# Side-chain swaps in a nanobody against a HigA2-like protein

The target is a HigA2-like helix-turn-helix domain-containing protein from Gammaproteobacteria.

Target sequence: MANEIFDDVFDALEDDPVRRKNLKLRSQLMSEINAKINEGRQTQKELALILETTQPRVSALRKGKINGFRLDMLFDFSVRLGLNLSLSKVA

Starting nanobody, numbered sequentially along the chain: EVKLVESGGGLVQPGGSLRLSCAASGSISSLLYVGWYRQTPGKQRDLVADIFSDGDTDYGDSVKGRFTISRDNTKNTVYLQMNSLKPEDTAVYYCYGSRDGDSDYWGQGTQVTVSS

Modelled complex:
């Protein structure tokens, strides 16, 4: 829910199409990562070990603090969580 | 580059209070979060508390309700108010922070000892 509202706000507020697309992709990827995390029962300490990051960064991830995450970081997290995400061209 | 310097550690009786300070050399608002870890000998560092650039906070379960983290942007300082201290709170307390995915910054640590 928050990501959907956030995406709408970004569409309205971001005037650079490149930055807007990047932001939308980061938001979508963060949503997929958080869906995977919510399926499990790992603690934040356990998730920090799996993601090779810190507990505060795991907390920021779970709270949707998108400005703290680059696209490459989020992709690496998805791989470490065992998600099989790939890019497809829409055309 | 950001330097973090802790102060305010010391010896206190059980049930007592201490206030730790973490002063930053750069703008503290440029950090995604600033917070505190603690470590006892032979153990991993444990999260105590953190405060994010938007003012949101997290606490470790063992300190929730007893410790309060706060930030003063005009002094570039983060505070940890520790109330109702227990012998189990004895540790070296490290301030730490992170900027936007790039670098983690750690202080040198300050000793807190809770002992009768």

All structures and outcomes here are computed predictions, and none has been tested by experiment.

## F52L+G101E

The starting design has no reliably modelled placement on the target, so its residues have no known partners. What follows from putting leucine at binder F52 in CDR2 and glutamate at G101 in CDR3?

The variant ranks worse, and the starting design stays as the current lead. Its placement is also uncertain, so contacts cannot explain the decline.

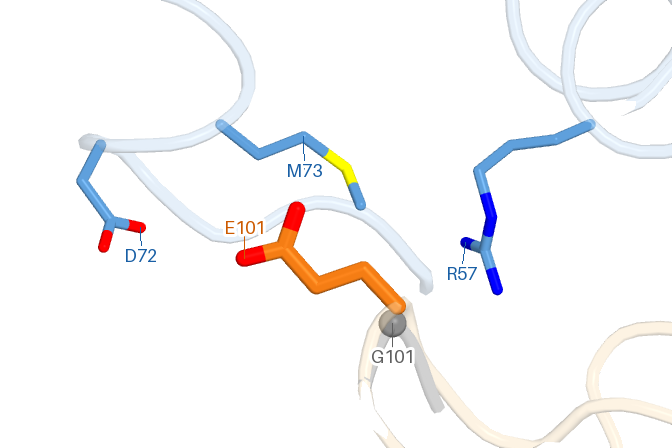
G101E near target R57, D72 and M73, with the old side chain gray, the new one orange and target residues blue. Here and below, any dashes link polar atoms that lie close in one sampled model; the discussion ignores those that don't recur across predictions.

## F52V+D58S+G101L

Binder F52 shrinks to valine, D58 in CDR2 loses its charge, and G101 gains a hydrophobic side chain. How does this set compare with the starting design?

It is expected to be a weaker binder. The complex remains poorly defined, and the swaps cannot be judged separately.

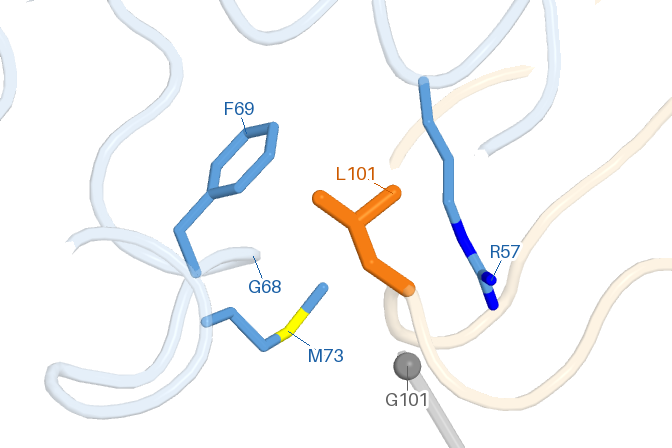
G101L with target R57, G68, F69 and M73.

## D58N

What happens when binder D58, still without a known partner, alone becomes a neutral amide of similar shape?

The swap is expected to reduce affinity. The negative charge may be useful here, but no dependable binding mode emerges to show why.

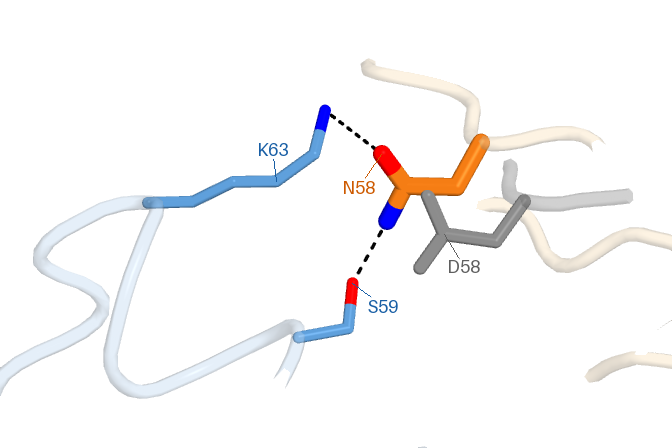
D58N beside target S59 and K63.

## Y33R+F52Y+S98T

This variant puts a positive charge at binder Y33 in CDR1, a hydroxyl on F52 and a methyl on S98 in CDR3, all positions without established contacts. How does it fare?

By the score it is inferior to the starting design. The nanobody's placement is still unsettled, leaving the cause unknown.

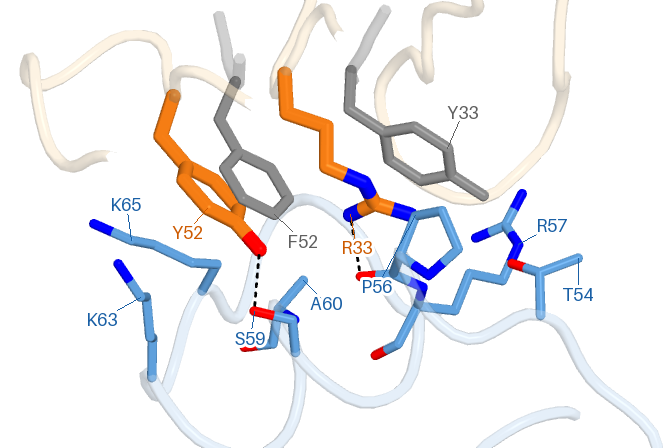
F52Y and Y33R with target T54, P56, R57, S59, A60, K63 and K65.

## L32F+Y33D

Neither binder L32 nor Y33 has a defined partner. What comes of making the first of these CDR1 neighbors aromatic and the second acidic?

The variant ranks better and becomes the current lead, now with a credible placement on the target. F32 lies against target R57, A60, K65, N67 and G68, while D33 only grazes P56 and R57. The broad ring plausibly anchors the loop, although the swaps arrive together and neither can claim the gain alone.

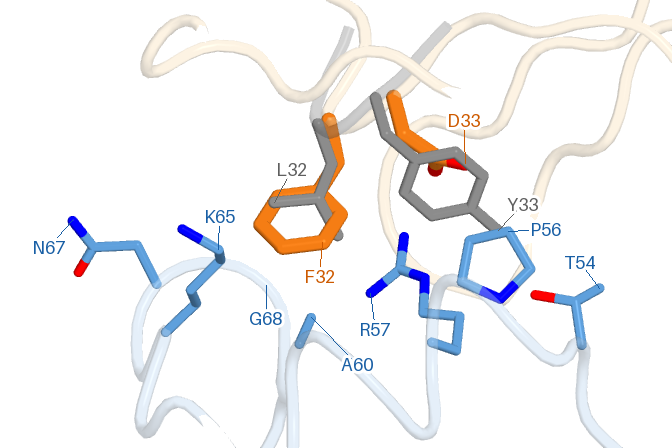
L32F and Y33D among target T54, P56, R57, A60, K65, N67 and G68.

## D56I

In the current lead, binder D56 in CDR2 forms salt bridges with target K63 and K65 and rests against K65. How does isoleucine do in its place?

It is expected to reduce affinity sharply, and the complex can no longer be modelled with confidence. A branched hydrocarbon cannot pair with lysine's charge, which suggests that these salt bridges help hold the nanobody in position.

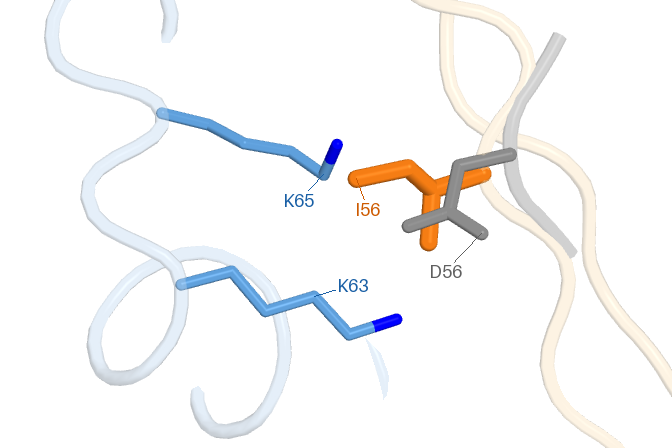
D56I near target K63 and K65, with the variant laid onto the earlier design's pose.

## Y96R+S98Q+G101Q

In and beside CDR3, binder Y96 leans on target T54, S98 hydrogen-bonds to R57, and G101 brushes R57, R70 and M73. What is the effect of arginine at the first position and glutamine at the others?

The result is expected to be a stronger binder, and all three swaps are carried forward. R96 still meets T54, Q98 keeps the bond to R57, and Q101 settles against M73. Binder L47 gains contact with target Q55, while binder F32 leaves K65 and D100 loses a backbone hydrogen bond to R70. The longer reach of Q101 may help, but its share is not isolated.

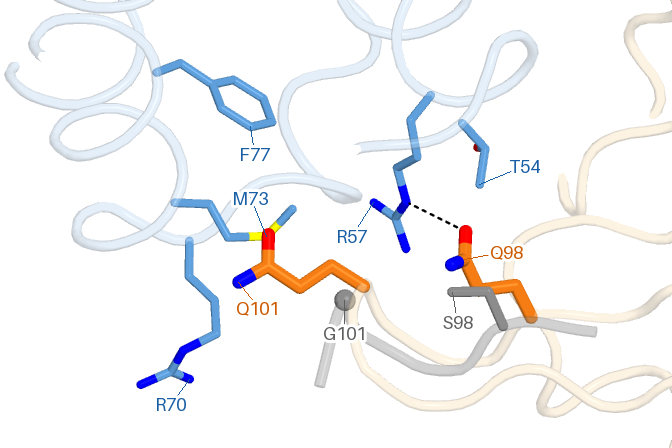
G101Q and S98Q with target T54, R57, R70, M73 and F77.

## S53R+R96F

Binder S53 in CDR2 has no lasting contact, and R96 touches target T54. Where do arginine at 53 and phenylalanine at 96 leave the design?

It ranks far worse and loses its well-defined placement. Since the related tyrosine at 96 allowed a defined complex earlier, a new positive charge in a loop facing target lysines is a reasonable suspect, though either swap could be responsible.

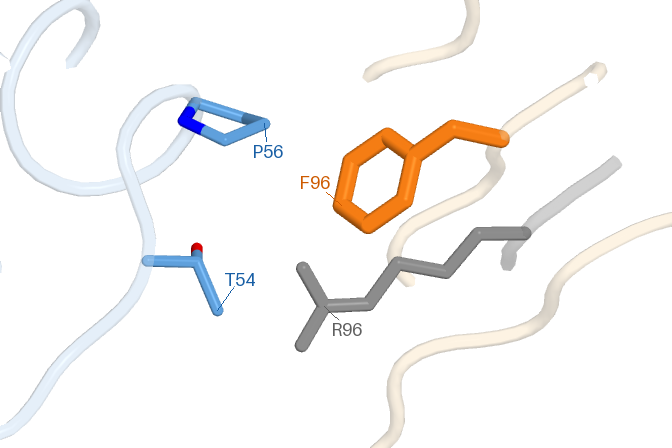
R96F near target T54 and P56.

## F32W+T57D

Binder F32 covers target R57, A60 and G68, and T57 in CDR2 makes a backbone hydrogen bond to K63. What do a larger ring and an extra acid bring?

Together they are expected to reduce affinity. W32 keeps R57 and G68 but trades A60 for K65, and D57 preserves the backbone bond. Binder D58 loses its salt bridge to target K63 and gains a hydrogen bond to target Q44. Either a poorer ring fit or the lost charge pair could account for the drop.

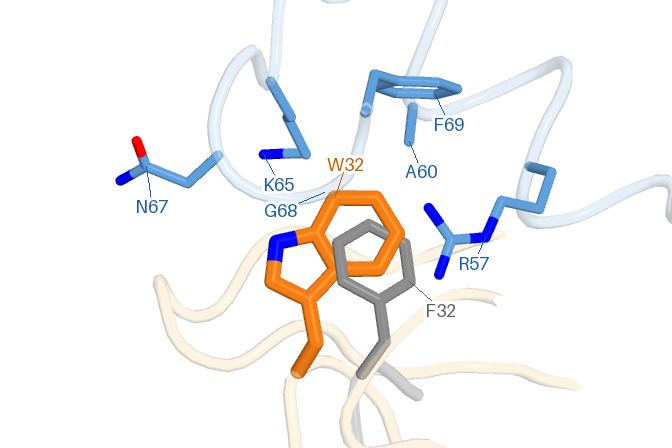
F32W among target R57, A60, K65, N67, G68 and F69.

## S53K+R96E

Binder S53, which has no regular partner, becomes lysine, and R96, against target T54, reverses its charge. How does this pair rank?

The current lead comes out ahead, with the variant inferior by the score. K53 finds no stable partner, and E96 no longer holds on to T54. The shorter glutamate may fail to reach, although the added lysine could also carry a cost.

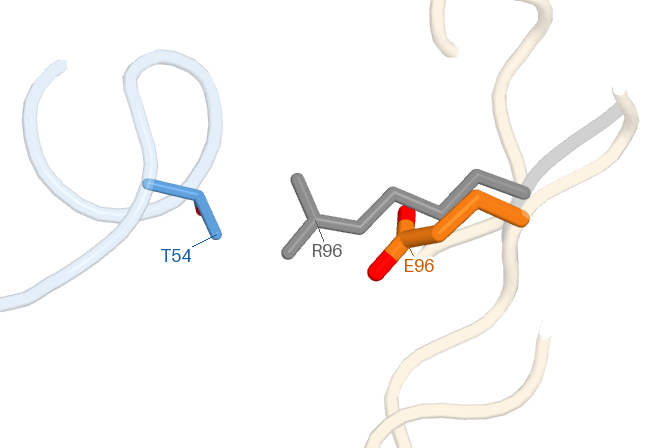
R96E beside target T54.

## D33F

Binder D33 makes only a glancing contact with target P56. What does phenylalanine do here?

This swap is expected to enhance affinity greatly, and it joins the current lead. F33 sits against both T54 and P56 of the target. Proline's ring and threonine's methyl group offer a nonpolar surface, which probably suits an aromatic face much better than a carboxylate that prefers water.

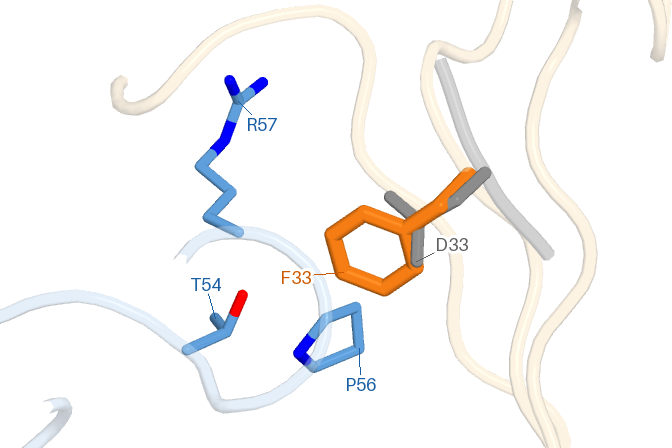
D33F with target T54, P56 and R57.

## F32K

What happens if binder F32, spread over target R57, A60 and G68, gives way to lysine?

The variant is expected to be a much weaker binder, and its position on the target becomes uncertain. Lysine lacks the flat surface of the ring and probably brings a positive charge too close to target R57.

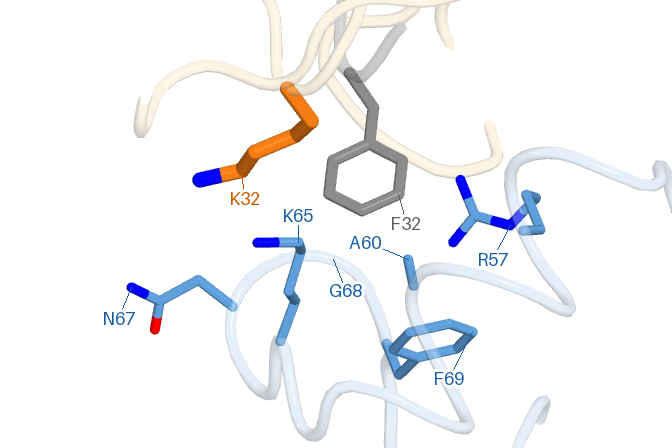
F32K among target R57, A60, K65, N67, G68 and F69.

## D56Y+D100E

Binder D56 nestles against target K63 and K65 and pairs with both charges, while D100 in CDR3 lightly touches R57 and R70. How do tyrosine and glutamate serve at these respective sites?

They rank far worse, with no trustworthy arrangement of the complex. D100E keeps its charge, so removing the acid at 56 is the likelier cause, in line with D56I, but this pair cannot prove it.

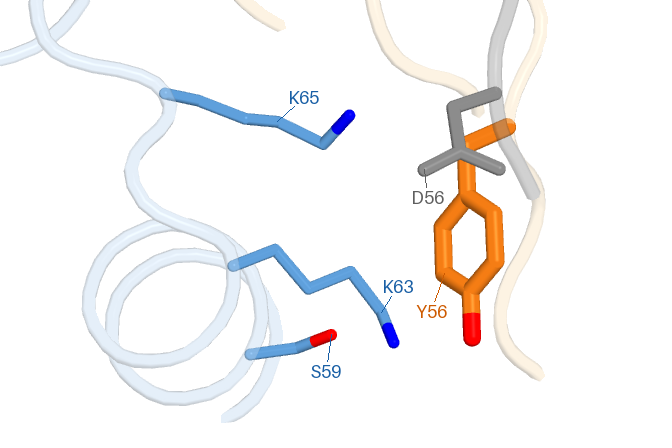
D56Y near target S59, K63 and K65.

## F32E

Binder F32 touches a positive residue, target R57, as well as A60 and G68. What does glutamate achieve in its place?

It is far inferior by the score. E32 does form a salt bridge with R57, and binder Q44 gains a hydrogen bond to target K45, but position 32 loses A60 and G68. An exposed charge pair apparently cannot make up for the surface the ring covers.

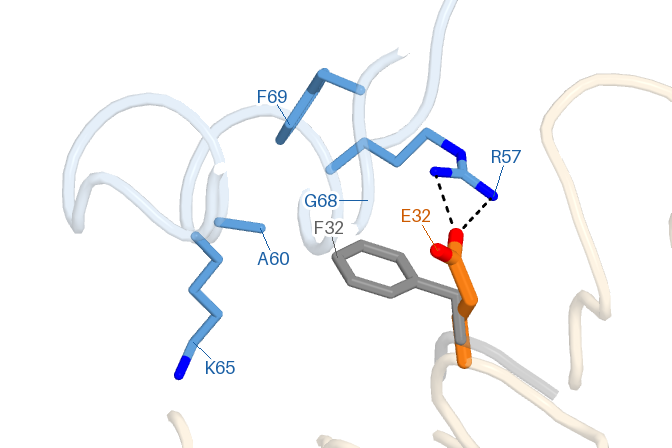
F32E with target R57, A60, K65, G68 and F69.

## D56N

Asparagine has nearly the shape of binder D56, which is salt-bridged to target K63 and K65. How does it compare?

The variant is expected to be a weaker binder, though the loss is milder than with isoleucine. N56 still lies against both lysines and hydrogen-bonds to K63, but the salt bridges are gone. Shape and polarity seem to preserve the placement, with the charge adding to predicted affinity.

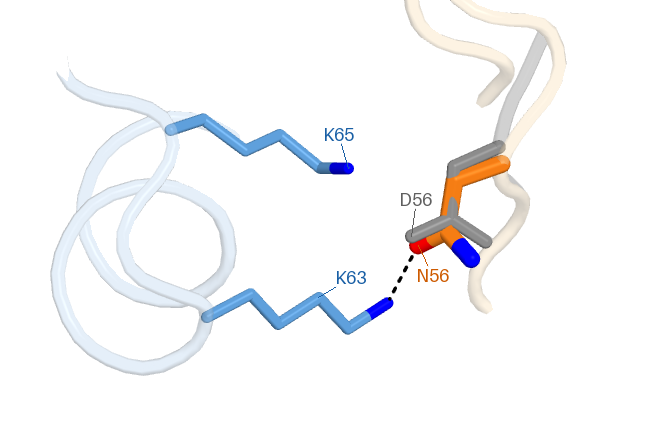
D56N beside target K63 and K65.

## D54Y

Binder D54 in CDR2 forms a salt bridge with target K65. What results from offering that lysine an aromatic ring?

Affinity is expected to fall. Y54 rests against K65 without the charge pair, binder F52 and D56 lose their close packing with K65, and binder T57 loses its backbone bond to K63. The bulky ring seems to disturb the fit of the surrounding loop.

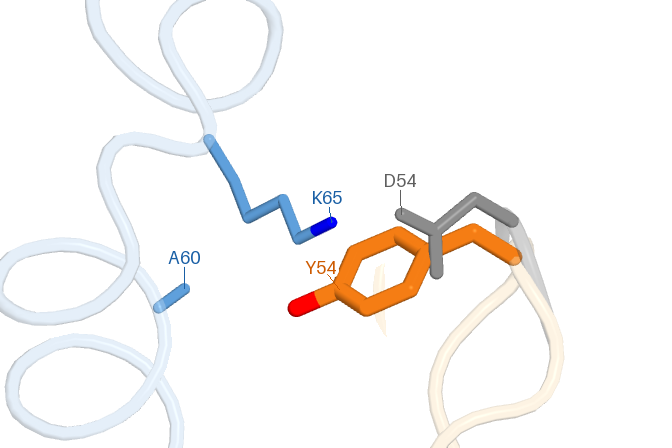
D54Y near target A60 and K65.

## F32T

How does a small, branched threonine fare in place of binder F32, which spans target R57, A60 and G68?

It ranks far worse. T32 touches only R57 and is probably too short to cover the rest. Positive, negative and small neutral replacements all do poorly here, which points to the ring itself as the useful feature.

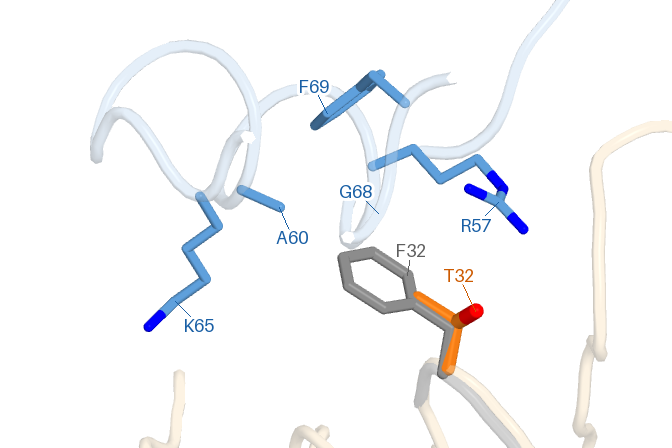
F32T with target R57, A60, K65, G68 and F69.

## What this target wants from a binder

The best design overall is the lead reached with D33F. It differs from the start by L32F+Y33F+Y96R+S98Q+G101Q, ranks far better, and has a confidently predicted interface.

Final nanobody: EVKLVESGGGLVQPGGSLRLSCAASGSISSLFFVGWYRQTPGKQRDLVADIFSDGDTDYGDSVKGRFTISRDNTKNTVYLQMNSLKPEDTAVYYCRGQRDQDSDYWGQGTQVTVSS

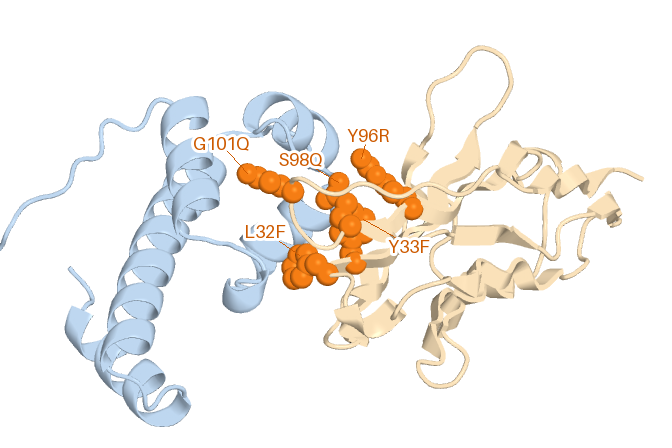
The whole final complex, with the target pale blue, the binder pale orange and side chains that differ from the start as orange spheres.

The predictions favor neighboring phenylalanines in CDR1. Binder F32 covers target R57, A60 and G68, while F33 lies on T54 and the helical P56. Binder F52 adds a ring against P56, A60 and K65, and L47 and D50 also border P56.

They also favor aspartates in CDR2 facing the target's lysines: binder D54 with K65, D56 with K63 and K65, and D58 with K63. D58 also hydrogen-bonds to target S59, and the backbone of binder T57 bonds to K63. In the framework, binder D46 pairs with target K45. CDR3 contributes Q98 at target R57 and Q101 at M73, though these are tested only together with R96.

The predictions disfavor charged or small residues at binder position 32, a return to aspartate at 33, and loss of the acids at 54, 56 or 58. Tryptophan at 32, basic residues at 53 and smaller side chains at 52 appear only in lower-ranked combinations, so the case against them is less certain.